# Reading a Binder Interface, One Mutation at a Time

## The starting design and how it sits

The target is killer cell lectin-like receptor subfamily F member 1 isoform X5, from the beetle Aethina tumida; the sequence used may be one domain of it.

Target sequence: MNIYIFLISGFVAMSSSLPTEDRYRFFQSIGSRQYYIEDYLQANWELAFLICRKRGLHLVSLEQEQDQQRLKEYLSKNDLGNKTFWTSATDKDLDSWFWLDVGEPFKGDSFSSDSENQETHCLAIKEGTFYKTNCTLSNYFICEYRADPTLRYY

The binder is a 70-residue minibinder.

Starting design: MSEEEERKEIIEEIKEIAKEILEISGDEQEFLRYMDLLKEFADDLYLLKALKEQAKERLEEVKEEERKKQ

This is the structural model for those sequences.
Amino acid sequence: MNIYIFLISGFVAMSSSLPTEDRYRFFQSIGSRQYYIEDYLQANWELAFLICRKRGLHLVSLEQEQDQQRLKEYLSKNDLGNKTFWTSATDKDLDSWFWLDVGEPFKGDSFSSDSENQETHCLAIKEGTFYKTNCTLSNYFICEYRADPTLRYY
Amino acid sequence: MSEEEERKEIIEEIKEIAKEILEISGDEQEFLRYMDLLKEFADDLYLLKALKEQAKERLEEVKEEERKKQ
Repeated sequence: MNIYIFLISGFVAMSSSLPTEDRYRFFQSIGSRQYYIEDYLQANWELAFLICRKRGLHLVSLEQEQDQQRLKEYLSKNDLGNKTFWTSATDKDLDSWFWLDVGEPFKGDSFSSDSENQETHCLAIKEGTFYKTNCTLSNYFICEYRADPTLRYY
Repeated sequence: MSEEEERKEIIEEIKEIAKEILEISGDEQEFLRYMDLLKEFADDLYLLKALKEQAKERLEEVKEEERKKQ
């Protein structure tokens, strides 16, 4: 059902969203998780976060090591390993790194792609490795489906 | 101003910014991505505003990168 509830004032009016065939084309089940891997559009971190939400999804959280490994293997096997994908992990306005949508600490190994003089506040994945990098860079991104008892979307 | 009029205005502003980025950077692929994002966001004022802010940030980045090449 693509019909959105238009709420009066103050709430985002959510109309018809992206073409359904585009969603089917990018939607992948990997292990017990469902991902939407965006390998054409690029956005900075904040915009990627918002795009996932508009699609009724969440920017990916990989708090479970098993899920990290399965996703990394999928990306490598499908010739996507050389692309950089945003995740939900950030330390922006926080005391440490968290998977933002689930509120779990990020505990993985990572590289910083920038010198200590650059603002590296957002986490991406490239070549099976996490990178802390500048949130304003445009990258591909991965959304995920999470069951949500309250329907907010579009 | 109506929401539809505001969306149309922001869309045109983003197109102008994307053209300016293209003129400085020469990156045609980036320009096409902006056009595709505009199609996706055409009916969403919040996302159009967020895209405009990203485009402004990117324009300043390309201007600074161009200055450093001197």

Nothing here has been measured in a laboratory: the structures and the effects on binding are all computational predictions.

In the starting model, the binder's helix 2, helix 3 and the loop between them face the target. On helix 2, Arg33 hydrogen-bonds to the backbone of target Tyr40, Asp36 hydrogen-bonds to Tyr40, Leu37 meets target Leu41, Glu40 forms a salt bridge with target Arg55, and Phe41 rests on target Leu47 and Ile51. In the loop, Asp43 and Asp44 pair with target Lys54. On helix 3, Leu47 and Gln54 complete the contact. The target thus offers acidic, basic and greasy patches close together. Each step below changes one binder residue in the running best, the best design so far.

## Helix 3 beside Ala43 and Leu47

Step 1 is Q54L. Binder Gln54 lies against target Ala43, Asn44 and Leu47, and its side chain hydrogen-bonds to the backbone of Asn44. Leucine is similar in size but cannot form that bond.

Given Q54L, the model would expect binding that is diminished, so the starting design remains the running best. The new side chain has no dependable modelled position. The lost hydrogen bond is a possible cost, but the contacts cannot settle the matter.

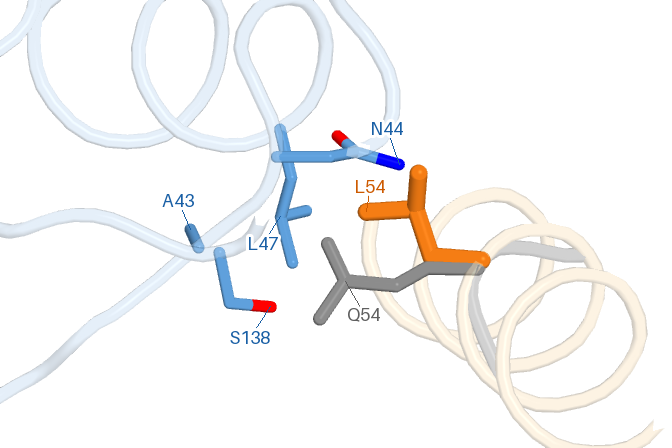
Q54L, with the variant laid onto the earlier design's pose, near target Ala43, Asn44, Leu47 and Ser138; the old side chain is gray, the new one orange and the target's residues blue. These views use one predicted model apiece and draw its polar contacts as dashes; the text counts only contacts that most of the models share.

## Helix 2 along Tyr40

Step 2 is D36W. Binder Asp36 hydrogen-bonds to target Tyr40 and rests against it. Tryptophan trades a small, negatively charged side chain for a large aromatic one.

With D36W, the binder likely ranks below the running best, which stays as it was. The model does not place the tryptophan reliably. Losing the negative charge probably hurts, since target arginines lie near this part of the helix.

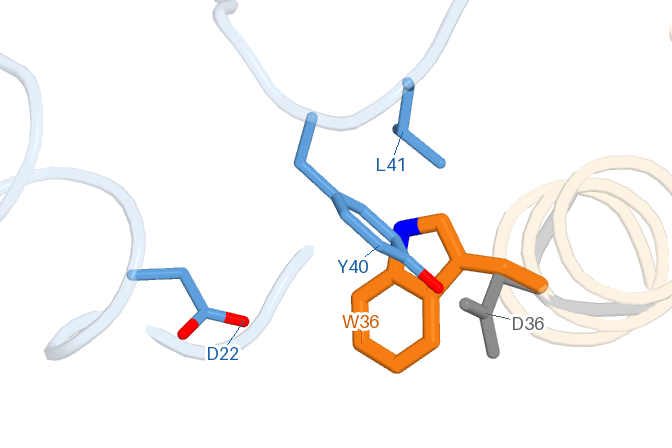
D36W, with the variant laid onto the earlier design's pose, near target Asp22, Tyr40 and Leu41.

Step 3 is Q29R. Binder Gln29, near the start of helix 2, has no steady contact with the target. Arginine is longer and positively charged.

If Q29R were made, binding of this binder to the target would probably be improved, and the variant becomes the running best. The pose shifts: Arg29 lies against target Tyr40, while binder Arg33 gains a salt bridge with target Glu38. A likely reason is that positive charge suits the acidic Glu38–Asp39 stretch.

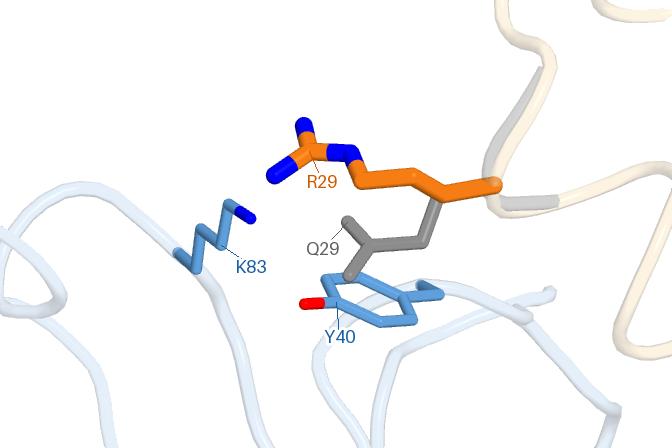
Q29R, with the old binder laid onto the new pose, near target Tyr40 and Lys83.

Step 4 is E30K. Binder Glu30, next to the new arginine, only grazes target Tyr40, Leu41 and Gln42. Lysine reverses its charge.

The E30K variant of this binder is predicted to be a far weaker binder than the running best, so it is not kept. Lysine's position is uncertain in the model, and the contacts give no clear reason for so large a drop.

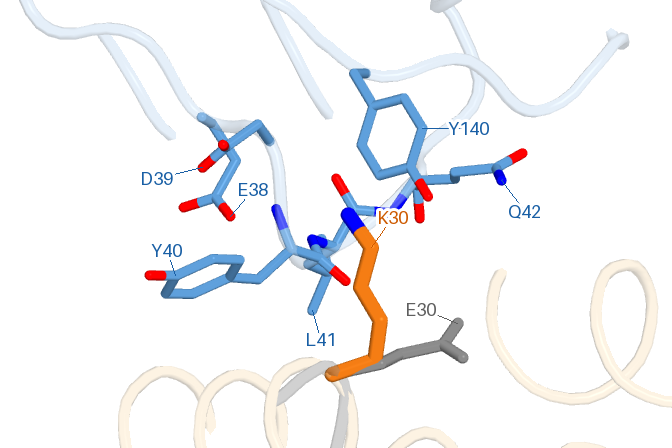
E30K, with the variant laid onto the earlier design's pose, near target Glu38, Asp39, Tyr40, Leu41, Gln42 and Tyr140.

## The loop by Lys54 and the start of helix 3

Step 5 is D43W. Binder Asp43 sits in the loop between helices 2 and 3. Its salt bridge with target Lys54 in the starting model has faded to a slight contact in the running best. Tryptophan brings bulk and no charge.

Now, when it comes to D43W, predicted binding to the target gets much worse, and the running best is unchanged. The tryptophan finds no trustworthy place in the model. Giving up a negative charge close to a lysine is a plausible part of the cost.

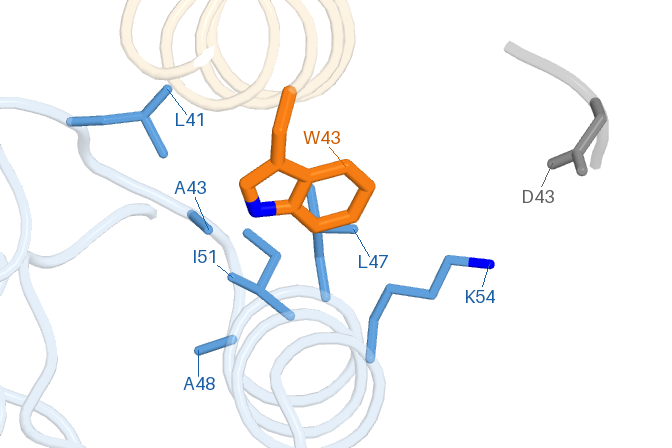
D43W, with the variant laid onto the earlier design's pose, near target Leu41, Ala43, Leu47, Ala48, Ile51 and Lys54.

Step 6 is Y46R. Binder Tyr46, at the start of helix 3, lightly brushes target Leu50. Arginine replaces its aromatic ring with a charged, flexible chain.

Given Y46R, the model would expect binding that is greatly diminished; the running best stands. Arg46 makes no steady contact. Although Asp36 regains its hydrogen bond to target Tyr40 and Phe41 reaches Ile51, the shifted pose loses Arg29 against Tyr40, the Arg33–Glu38 salt bridge and Tyr34 against Leu41. Arginine's charge probably suits a leucine neighbor poorly.

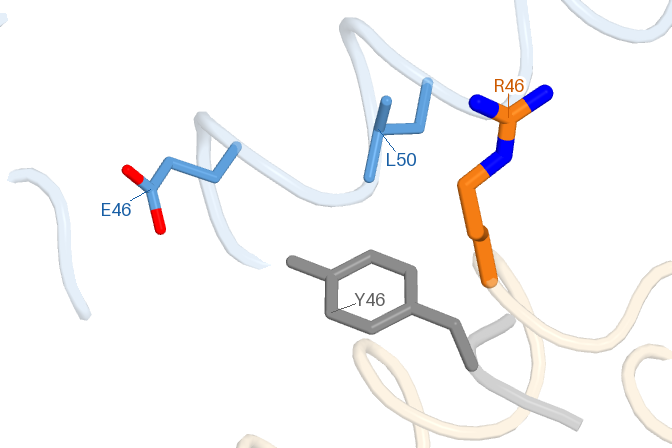
Y46R, near target Glu46 and Leu50.

## Helix 2 between Glu38 and Arg55

Step 7 is R33Q. Binder Arg33 lies across target Glu38, Tyr40 and Leu41, with a salt bridge to Glu38. Glutamine is polar but neutral, and shorter.

With R33Q, the binder likely ranks below the running best, which is retained. Gln33 keeps contact with Tyr40 and Leu41 and hydrogen-bonds to the backbone of Tyr40, but it has no charge with which to pair with Glu38. That lost salt bridge is the likely reason. New contacts from binder Tyr46 and Glu57 do not make up for it in the prediction.

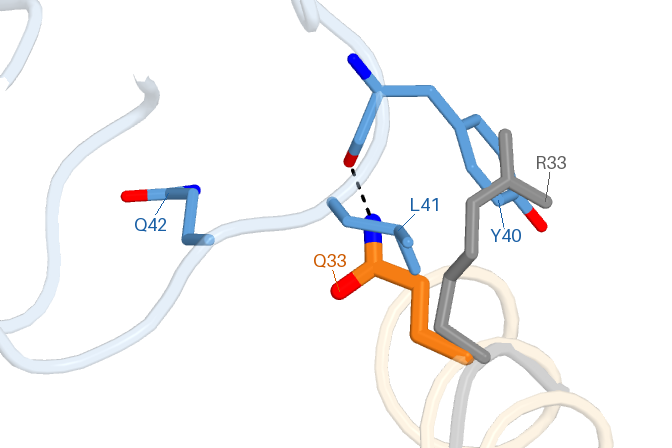
R33Q, with the old binder laid onto the new pose, near target Tyr40, Leu41 and Gln42.

Step 8 is E40R. Binder Glu40, farther along helix 2, forms a salt bridge with target Arg55. Arginine puts a positive charge where there was a negative one.

If E40R were made, binding of this binder to the target would probably be badly compromised, so the running best does not change. Arg40 has no settled place in the model. Charge offers a simple explanation: attraction to Arg55 gives way to repulsion.

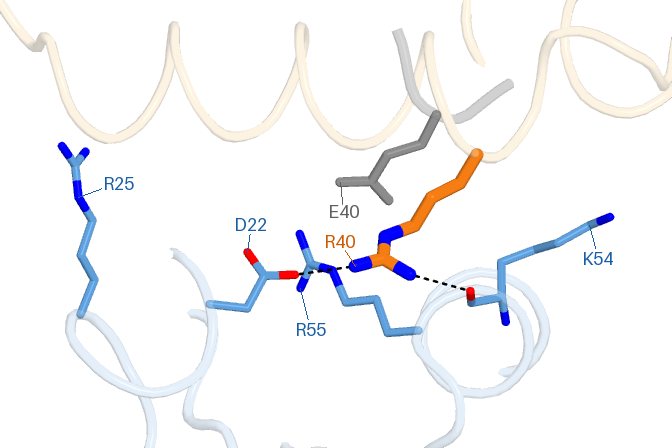
E40R, near target Asp22, Arg25, Lys54 and Arg55.

## Helix 3 near Gln42, and helix 2 again

Step 9 is R58K. Binder Arg58, toward the far end of helix 3, makes only a slight contact with target Gln42. Lysine keeps the positive charge on a different head group.

The R58K variant of this binder is predicted to be a much weaker binder than the running best, and it is set aside. Lys58 has no steady contact. The pose also shifts, losing the Arg33–Glu38 salt bridge and Tyr34's contact with target Leu41, while Tyr46 gains Leu50. Why so mild a swap should cause this is not clear from the contacts.

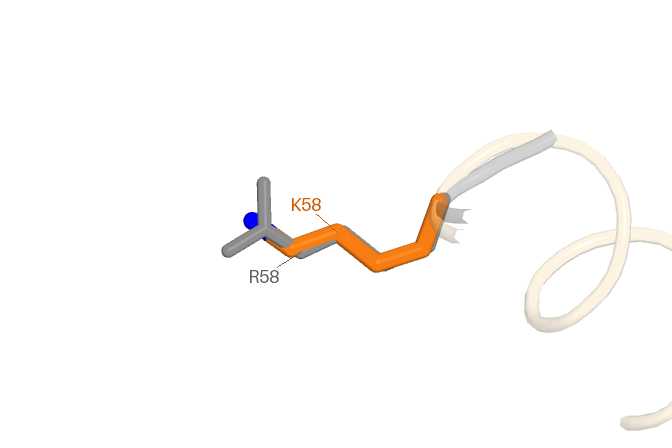
R58K, with the old binder laid onto the new pose; no target residue is close enough to be drawn.

Step 10 is R29E. It returns to binder Arg29, which rests against target Tyr40, and reverses its charge.

Now, when it comes to R29E, predicted binding to the target gets worse, and Arg29 stays. Glu29 touches nothing steadily, and the Arg33–Glu38 salt bridge is lost. Asp44 does gain one with Lys54. Negative charge is probably unwelcome near the target's own Glu38 and Asp39.

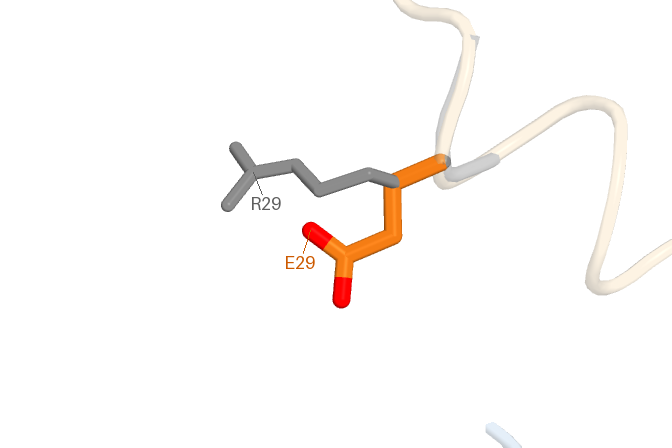
R29E, with the old binder laid onto the new pose; no target residue is close enough to be drawn.

Step 11 is E40D. Binder Glu40 still holds its salt bridge with target Arg55. Aspartate carries the same charge on a shorter side chain.

Given E40D, the model would expect binding that is improved, and this variant becomes the running best. Asp40 keeps the salt bridge, so the needed charge remains. The only other listed change is a loss, Gln54 against target Ala43, so the contacts do not explain the gain.

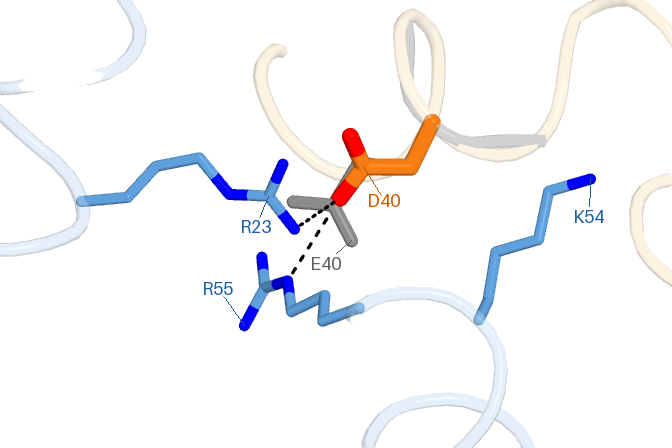
E40D, with the old binder laid onto the new pose, near target Arg23, Lys54 and Arg55.

## The Leu41–Ile51 patch and its surroundings

Step 12 is L37Q. Binder Leu37, midway along helix 2, nestles against target Leu41 and Ile51. Glutamine is of similar size but polar.

With L37Q, the binder likely ranks far below the running best, which is kept. Gln37 hydrogen-bonds to target Glu38 instead, and Arg33 gains a salt bridge with Asp39, but Arg29 leaves Tyr40. Probably a polar group is a poor substitute for leucine beside greasy residues.

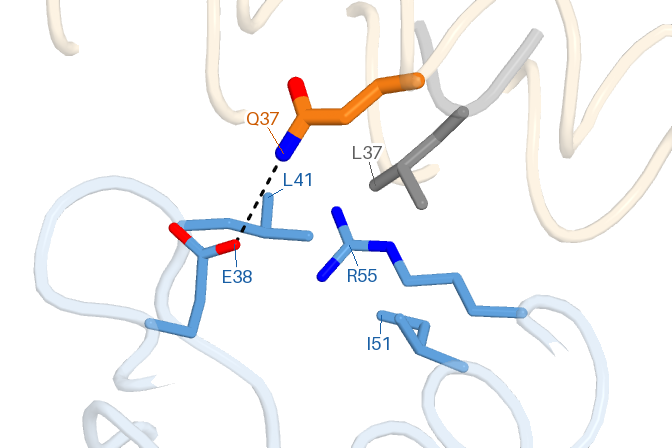
L37Q, near target Glu38, Leu41, Ile51 and Arg55.

Step 13 is E30K, now tried beside Asp40. Binder Glu30 lightly touches target Tyr40 and Leu41.

If E30K were made, binding of this binder to the target would probably be untouched, and the running best keeps Glu30. Lys30 lies against Tyr40. Elsewhere, Arg29 and Leu32 reach target Phe26 and Arg33 pairs with Asp39, while Arg29 leaves Tyr40 and Arg33 leaves Glu38 and Leu41. These gains and losses may roughly cancel.

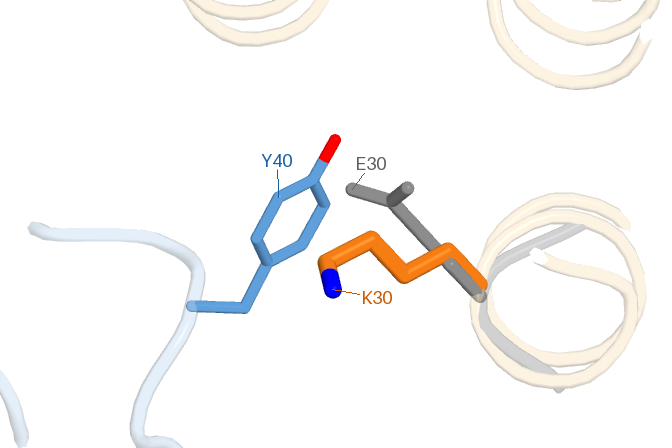
E30K, with the old binder laid onto the new pose, near target Tyr40.

Step 14 is D36G. Binder Asp36 now lightly touches target Arg23 and Arg55. Glycine removes the side chain altogether.

The D36G variant of this binder is predicted to be a far weaker binder than the running best, so Asp36 remains. Gly36 only grazes Arg23. As with tryptophan here, the loss of negative charge near arginines is a likely reason.

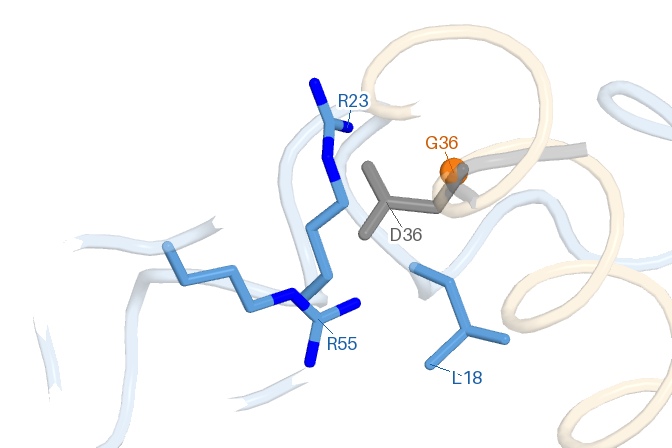
D36G, near target Leu18, Arg23 and Arg55.

Step 15 is L51F. Binder Leu51, on helix 3, makes slight contact with target Leu47. Phenylalanine is also greasy, but larger and aromatic.

Now, when it comes to L51F, predicted binding to the target gets much worse, and the running best holds. Phe51 does gain contact with target Leu41, so contact alone does not explain the result. The bulkier ring may simply fit poorly.

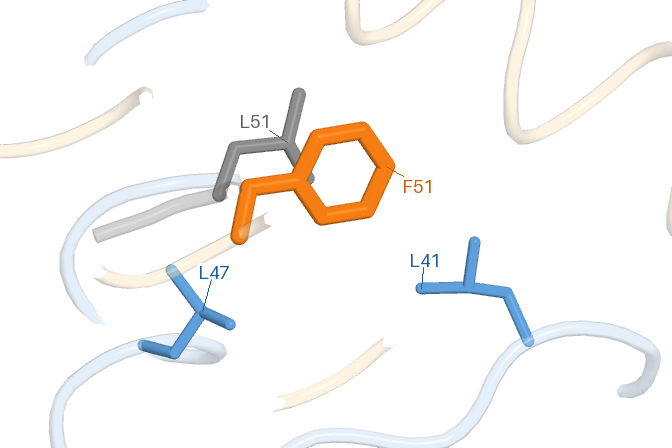
L51F, near target Leu41 and Leu47.

Step 16 is L37K. Binder Leu37 again starts against target Leu41 and Ile51; lysine adds a long chain with a positive charge.

Given L37K, the model would expect binding that is greatly diminished, and Leu37 stays. Lys37 forms a salt bridge with target Glu38 and still touches Leu41, but it lies close to Arg55. That like charge, together with the lost contact to Ile51, probably outweighs the new pairing.

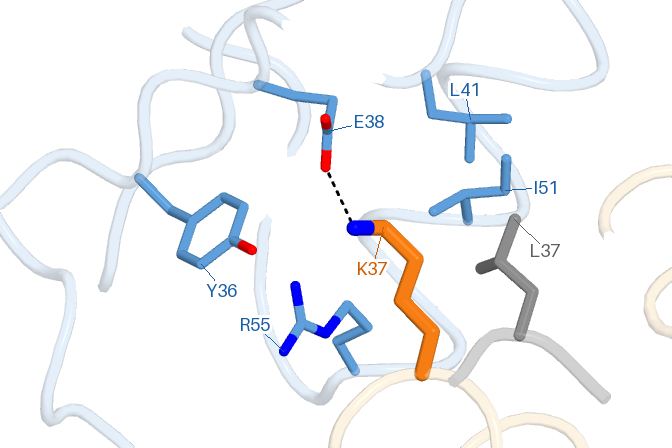
L37K, near target Tyr36, Glu38, Leu41, Ile51 and Arg55.

## Position 54 and the Gln42–Leu47 stretch

Step 17 is Q54L, the mutation from step 1, now made alongside Arg29 and Asp40. In this pose binder Gln54 hydrogen-bonds to the backbone of target Gln42 and rests on Leu47.

With Q54L, the binder likely ranks far above the running best and takes its place. Leu54 lies against target Leu41, Ala43 and Leu47, a greasy match that probably repays the lost hydrogen bond in this setting. The pose shifts too: Asp27 gains a hydrogen bond to Tyr40, and Arg29 moves from Tyr40 to Phe26. The gain may therefore not belong to Leu54's own contacts alone.

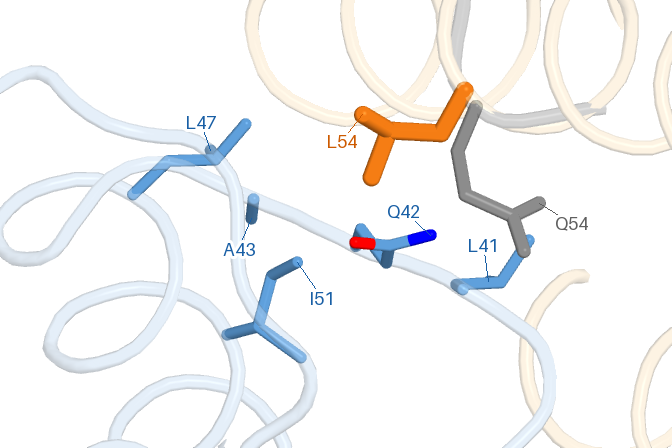
Q54L, with the old binder laid onto the new pose, near target Leu41, Gln42, Ala43, Leu47 and Ile51.

## The finished interface

The steps end here, and the overall best is the design carrying Q29R, E40D and Q54L. It is predicted to bind far better than the starting design.

Final design: MSEEEERKEIIEEIKEIAKEILEISGDEREFLRYMDLLKDFADDLYLLKALKELAKERLEEVKEEERKKQ

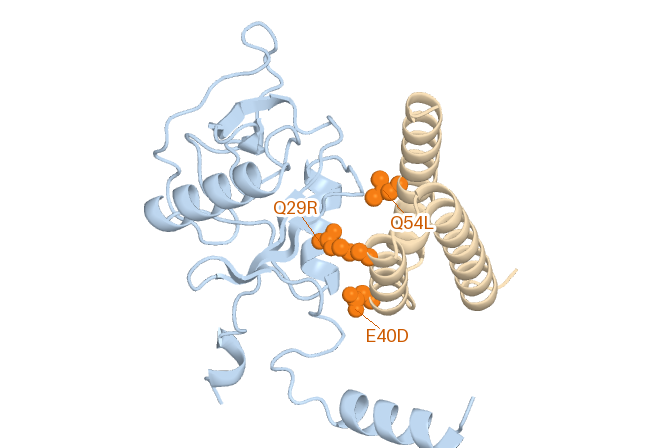
The whole final complex, with the target in pale blue, the binder in pale orange and the side chains that differ from the start as orange spheres.

## What this target wants from a binder

The predictions favor matching charge to each side of the site. Toward target Glu38 and Asp39, they favor arginine at positions 29 and 33; glutamate at 29 and glutamine at 33 both do worse. Toward target Arg23, Arg25, Arg55 and Lys54, they favor acids: aspartate at 36 and 43, and at 40 aspartate over glutamate, with arginine there to be avoided.

Between these charges, the site favors greasy side chains. Leucine at 37 outperforms both glutamine and lysine, even though each finds a polar partner. Leucine at 54 suits Leu41, Ala43 and Leu47, but only in the later background; the same mutation looks unfavorable in the starting design. Leucine at 51 is preferred to the larger phenylalanine, and tyrosine at 46 to arginine.

Two positions call for caution. Arginine at 58 is favored over lysine for reasons the contacts leave open, and position 30 gives a large loss with lysine in one background and no change in another. The broader lesson is to keep charges opposite their partners, keep polar groups off the greasy patch, and retest a mutation when its surroundings change.